# Binding a phage tail assembly protein with a small helical partner

How does a binder hold a surface that is part oily and part acidic? This site on a phage tail assembly protein from Terriglobia sets nonpolar side chains beside carboxylates and exposed loop backbone. A partner has to cover the former without stranding polar groups that would otherwise bond to water.

The target sequence: MSENYRRFEAGPDPFGRTWTVEFRWLQVAISIRHSDTIDVKFQLRQGEDTEEKVIALPHPDLVAVSKNLGRPLTDPWCMKVAAIHLREMIVMDSDMDKDLITVTAEDLLRHANNLGRPVGAPR

The starting minibinder, 67 residues long: SEEEERQVAIVRQIKALTFELLERDPDIAQSVVFDEARERFPEFEPRHAARLVKRFIARYRRLKAAQ

Co-folded model of the target and the binder:
Amino acid sequence: MSENYRRFEAGPDPFGRTWTVEFRWLQVAISIRHSDTIDVKFQLRQGEDTEEKVIALPHPDLVAVSKNLGRPLTDPWCMKVAAIHLREMIVMDSDMDKDLITVTAEDLLRHANNLGRPVGAPR
Amino acid sequence: SEEEERQVAIVRQIKALTFELLERDPDIAQSVVFDEARERFPEFEPRHAARLVKRFIARYRRLKAAQ
């Protein structure tokens, strides 16, 4: 219930390290030639190491998931989906060598299902 | 979720398998370890498994060099 998606601890990763993750910003990335994404940036800290990662959520997939689950597409919802994906990346050591990670439609749906449906959310 | 817990358990099992194989044969080829991981966990995404095996081999060798 009182989950903090703006600042949280993730791990241990497969190497026994725990990461402090902090939300930085969210923006719409518009491309004339590519699908638009909602980009969510986090700072990751472990010991003296600091990294930044951008979790890119393809906008068409977000719209499809929003319609499928009957929940409104909002900035807080996108931030939560991105945070869940990043937490999973850390625990699994998945894509941690990348600075920009594009989430698949399958993963978007899975994460959105785990968040559940917001009660009484408007369209 | 139970699926996420299952996937995390597979990651830990790939680590254990990698270390076990290296303990028996310190010169084992990375491809042989990867093949074993694929046989035991065919449902696990192959490129992710390959990266894990590489990283776990490197980890094992660093630990042994520190002894």

Every structure here is a computed model, so each effect on binding is a prediction rather than a measurement. Each design makes one or two replacements in the baseline, meaning the best binder so far, and is compared with it.

## 1. E4F

Is the E4F design a weaker or stronger partner for the target?

Much stronger, the prediction says. In binder helix 1, E4 holds a negative charge close to the target's E88. Phenylalanine instead rests against target E88, V91 and M92, while binder V8 gains contact with that methionine and binder H48 adds a hydrogen bond to the backbone of target D93. Trading repulsion for nonpolar packing probably explains the gain. E4F enters the baseline.

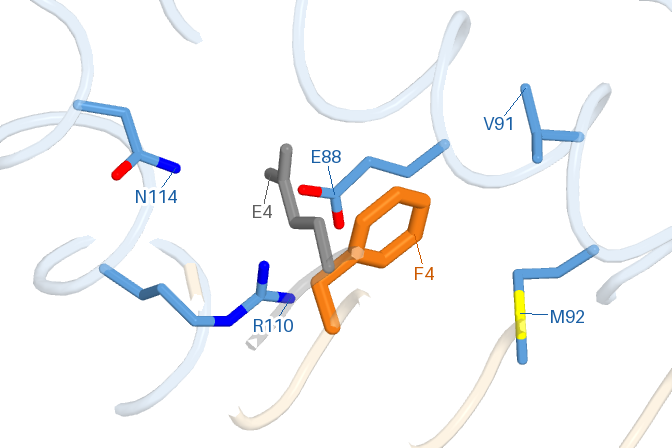
E4F, with the old side chain gray, the new one orange, and target residues including E88, V91 and M92 blue. Dashes in these pictures mark polar contacts in a single prediction; some don't hold up in repeat predictions, and the text doesn't count them.

## 2. Q7I and R55K

Suppose Q7I and R55K are swapped in. Would that be an upgrade for binding?

No, a large predicted downgrade. In the baseline, Q7 in helix 1 lies against target M92, and R55 in helix 3 touches target F15 and forms a salt bridge with target D93. The variant cannot be placed reliably on the target, so its contacts are unknown and neither replacement can take the blame alone. The baseline stays.

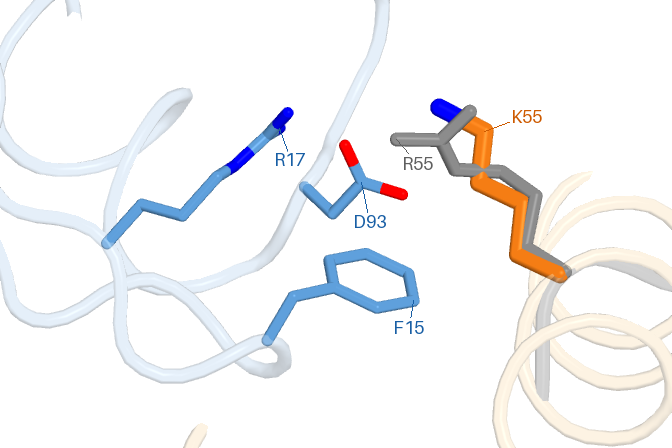
R55K, with the variant laid onto the baseline's pose, beside target F15, R17 and D93.

## 3. L52S

Judge the L52S design: does binding to the target drop?

Yes, it drops sharply in the model. L52 in binder helix 3 sits against target D93, whereas serine makes no lasting contact. Binder H48 also loses its hydrogen bond to that aspartate's backbone, although binder R55 gains packing there. Leucine's nonpolar bulk may help seat the helix on this target loop, and it is retained.

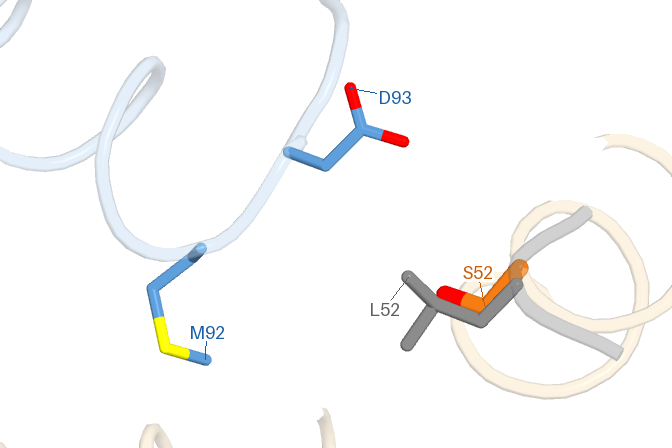
L52S near target M92 and D93.

## 4. E3W

Does E3W make the binder a weaker or stronger partner?

Far stronger, by prediction. E3 in helix 1 has no steady contact with the target, but tryptophan reaches target M92 and R110. Its broad ring suits both a methionine and the long arm of an arginine, which seems to outweigh binder V8 and F44 losing touch with that methionine. E3W is carried forward.

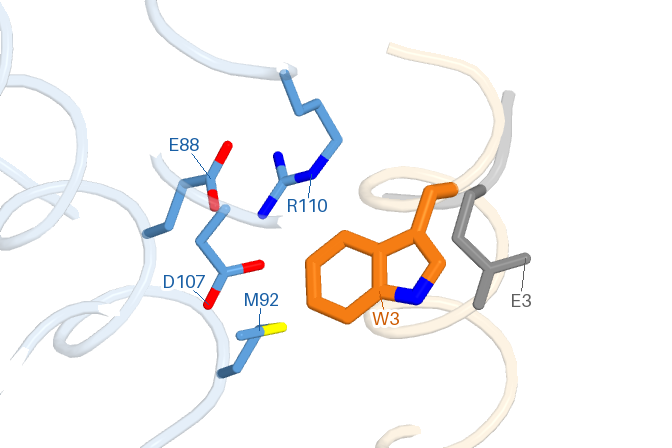
E3W with target E88, M92, D107 and R110.

## 5. H48Q

Suppose H48Q goes in. Is that an upgrade?

No, a computed downgrade. H48 in binder helix 3 hydrogen-bonds to the backbone of target M92 and D93 and nestles against both, along with target S94. Glutamine keeps the hydrogen bonds but packs only against the serine, and binder W3 loses contact with target M92. The ring's shape appears to matter beyond its hydrogen bonding, so histidine stays.

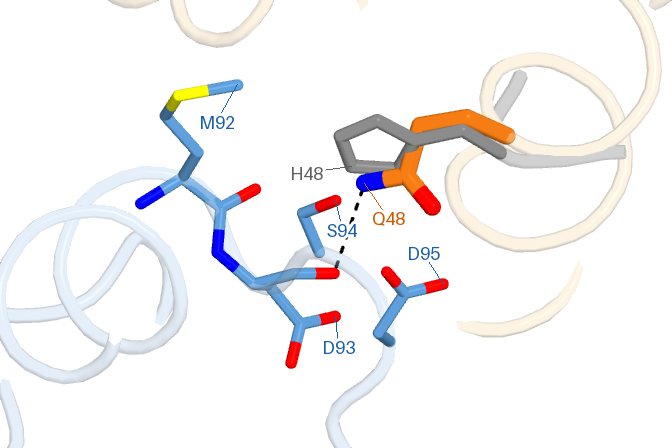
H48Q beside target M92, D93, S94 and D95.

## 6. R24E and R47Y

Consider R24E with R47Y: does binding drop?

No, it is predicted to hold steady. Position 24 in helix 1 makes no regular contact with the target in either form. In helix 3, R47 forms salt bridges with target D95 and D97 but also sits near the positive target K98, while tyrosine offers a hydrogen bond to target D97. Lost attraction and relieved repulsion may roughly cancel. Neither replacement is kept.

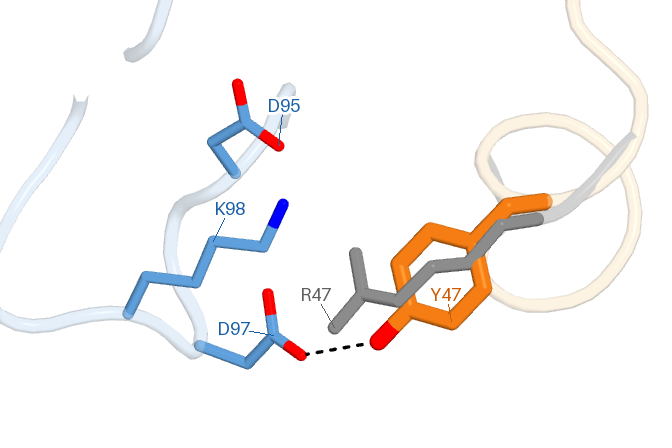
R47Y with target D95, D97 and K98.

## 7. R12Y and R59F

Is the design with R12Y and R59F a weaker or stronger partner?

Stronger, it appears from the model. R12 in helix 1 has no stable target contact, whereas tyrosine leans on target P14 and hydrogen-bonds to the backbone of target D13. In helix 3, position 59 meets target F15 both before and after, now ring to ring, and binder R55 gains packing against target D93. Aromatic side chains suit a loop bearing proline and phenylalanine, but this pair does not show which replacement helps. Both join the baseline.

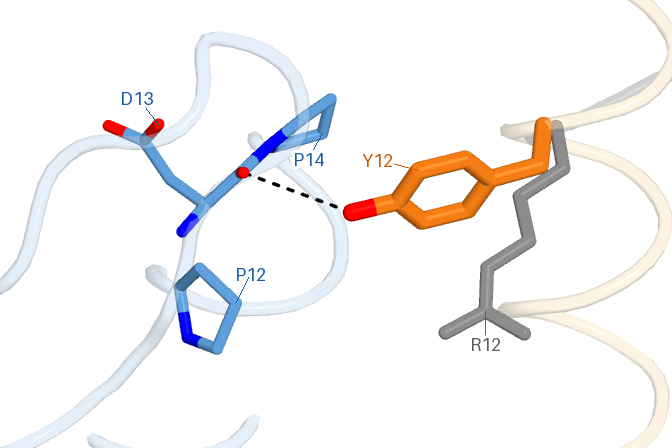
R12Y beside target P12, D13 and P14.

## 8. R51E and R55A

Suppose helix 3 takes R51E and R55A. Would binding get an upgrade?

No, a downgrade is expected. Binder R51 forms salt bridges with target D93 and D97 and bonds to the former's backbone, while glutamate instead puts a like charge near target D97. Alanine at binder position 55 still touches target F15 but gives up the salt bridge to target D93. The acidic loop probably favors positive neighbors, though the two effects cannot be separated. Both arginines remain.

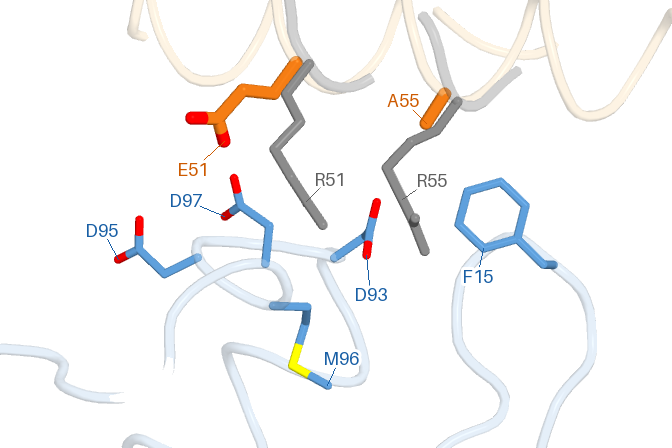
R51E and R55A with target residues including F15, D93 and D97.

## 9. V11M

Judge V11M: does binding fall?

No, modelled binding stays about level. Valine and methionine at this helix 1 position both contact target P14 and M92. Nearby, binder V8 shifts from target V91 to M92, and binder F44 regains that methionine, while binder Y12 loses its backbone hydrogen bond and binder H48 some packing. The longer side chain seems to redistribute contacts without net benefit, and valine stays.

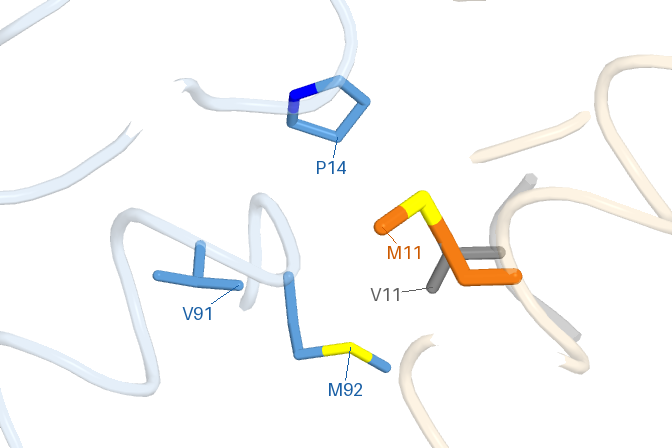
V11M among target P14, V91 and M92.

## 10. F59H

Is the F59H design a weaker or stronger partner?

Apparently neither, going by the prediction. Histidine in helix 3 lies against target F15 as phenylalanine does. A smaller, more polar ring seems sufficient for this contact. The baseline keeps F59.

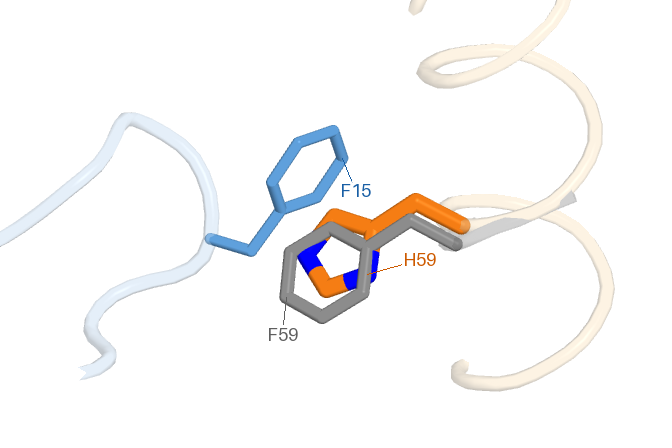
F59H next to target F15.

## 11. S1N and L52N

Suppose S1N and L52N arrive together. Is that an upgrade for binding?

No, the model gives a downgrade. The binder's first residue only grazes target R110 and N114, before and after. At binder position 52, asparagine exchanges leucine's packing against target D93 for a hydrogen bond to its backbone, and binder H48 stops packing there too. Given the L52S result, position 52 is the likelier cause, with a polar bond apparently a poor substitute for leucine's fit. Neither replacement is adopted.

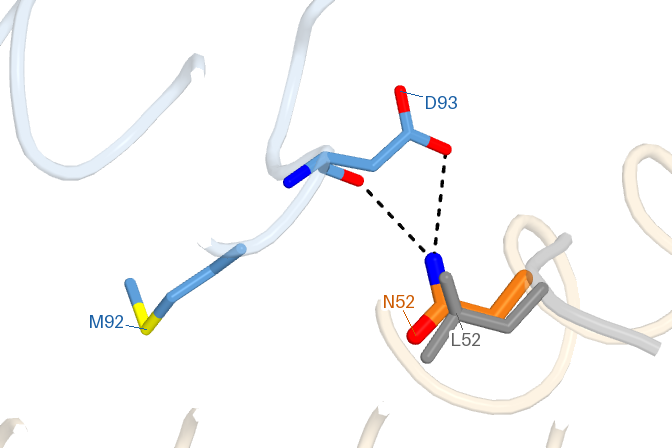
L52N near target M92 and D93.

## 12. R6E and E45D

Weigh up R6E with E45D: does binding drop?

No, computed binding holds steady. Position 6 in helix 1 and position 45 in a binder loop make no sustained target contact with either the old or the new side chains. That probably explains why even a charge reversal passes with little effect. The baseline is unchanged.

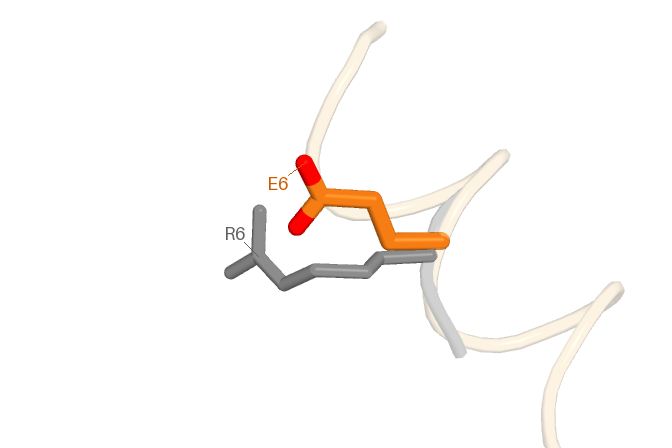
R6E, with no target residue close enough to draw.

## 13. D27N and Q30E

Do D27N and Q30E make a weaker or stronger partner?

Neither, as predicted binding goes. One removes a negative charge from a binder loop and the other adds one to helix 2. These positions do not engage the target before or after, so they presumably face solvent. The replacements are left out.

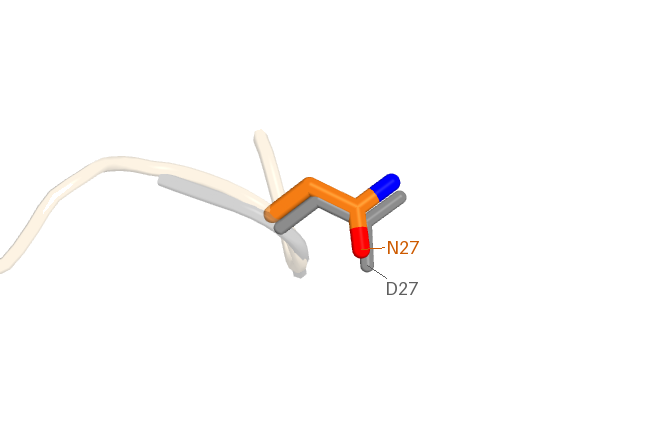
D27N, with no target residue near enough to appear.

## 14. F4Y

Suppose F4Y is swapped in. Would that be an upgrade?

No, more of a wash in the model. Tyrosine in helix 1 covers target E88, V91 and M92, just as phenylalanine does. The shared ring probably does the work, with the hydroxyl adding no evident benefit. The baseline retains F4.

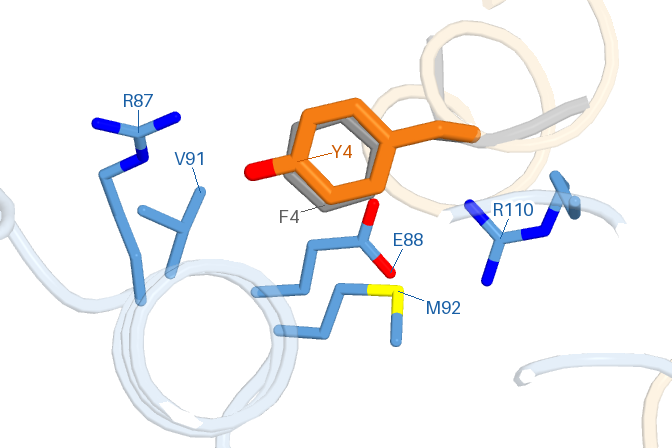
F4Y with target residues including E88, V91 and M92.

## 15. Y12A and V32E

Judge the design with Y12A and V32E: does binding drop?

No, it is expected to stay about the same. Alanine in helix 1 loses tyrosine's contact with target P14 and its bond to the backbone of target D13, while position 32 in helix 2 has no steady contact either way. The contacts do not explain this tolerance. It hints that R59F supplies more of the gain in design 7, though no design isolates that replacement. The baseline stands.

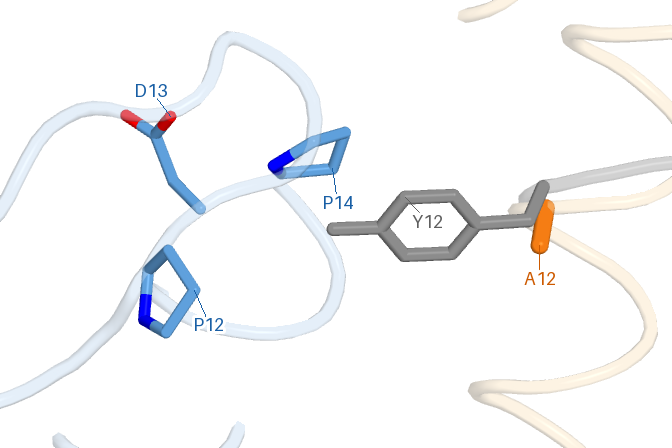
Y12A beside target P12, D13 and P14.

## 16. D27N and F59H

Is a binder carrying D27N and F59H a weaker or stronger partner?

Apparently neither, the computation suggests. Binder loop position 27 remains out of contact, and histidine in helix 3 preserves the packing against target F15. This agrees with the earlier designs containing each replacement, and neither is carried forward.

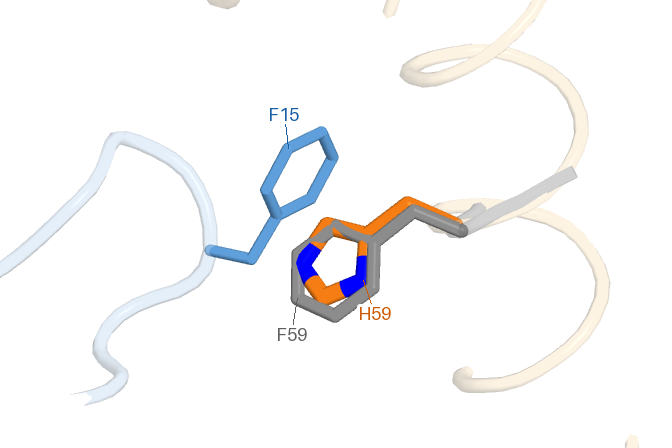
F59H beside target F15.

## 17. K15R

Suppose K15R goes into helix 1. Is that an upgrade for binding?

No, the prediction is a wash. Lysine and arginine both donate a hydrogen bond to the backbone of target P14. Either long, positive side chain seems able to serve, and lysine stays.

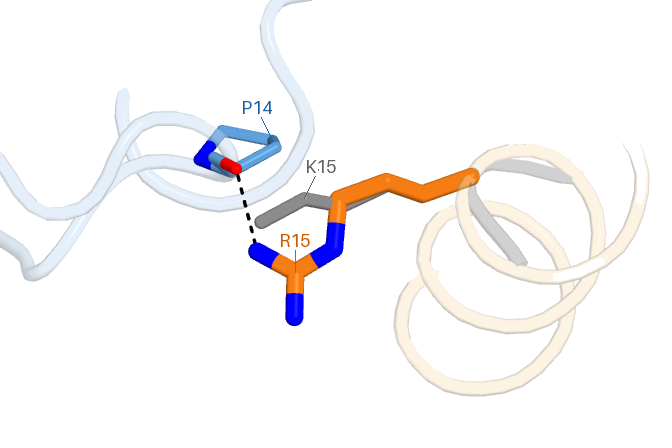
K15R next to target P14.

## What does this target want from a binder?

The best overall is design 7, which carries E3W, E4F, R12Y and R59F. It has a confidently modelled interface and is predicted to bind far better than the starting design.

Its sequence: SEWFERQVAIVYQIKALTFELLERDPDIAQSVVFDEARERFPEFEPRHAARLVKRFIAFYRRLKAAQ

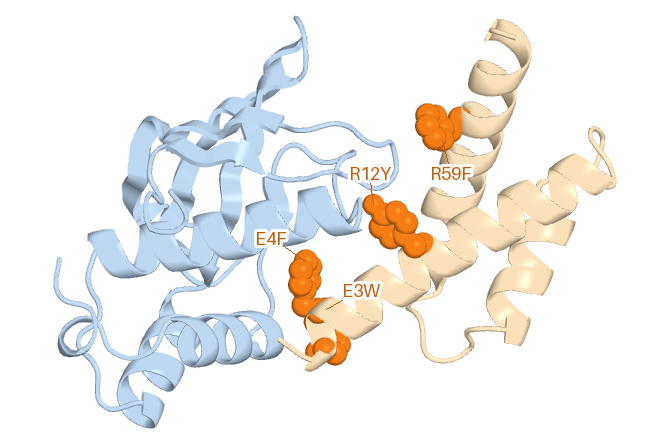
The final complex, with the target pale blue, the binder pale orange, and side chains that differ from the start as orange spheres.

Above all, the predictions favor aromatic side chains at the beginning of binder helix 1. Tryptophan at position 3 spans target M92 and R110, and phenylalanine or tyrosine at position 4 covers target E88, V91 and M92. Further along, binder position 11 accepts valine or methionine, and position 15 lysine or arginine. Binder Y12 makes contacts but appears dispensable.

In binder helix 3, the models prefer histidine at 48 and leucine at 52, both fitted against target D93. They also favor keeping the arginine pair at 51 and 55 opposite the target's acidic loop. A phenylalanine or histidine ring at binder position 59 suits target F15, alongside binder F56, which is never varied.

The predictions argue against glutamate at binder positions 3 and 4, glutamine at 48, small polar residues at 52, and stripping the positive charge from 51 and 55 together. They also strongly disfavor Q7I combined with R55K. The replacements tried away from the interface make little difference to predicted binding.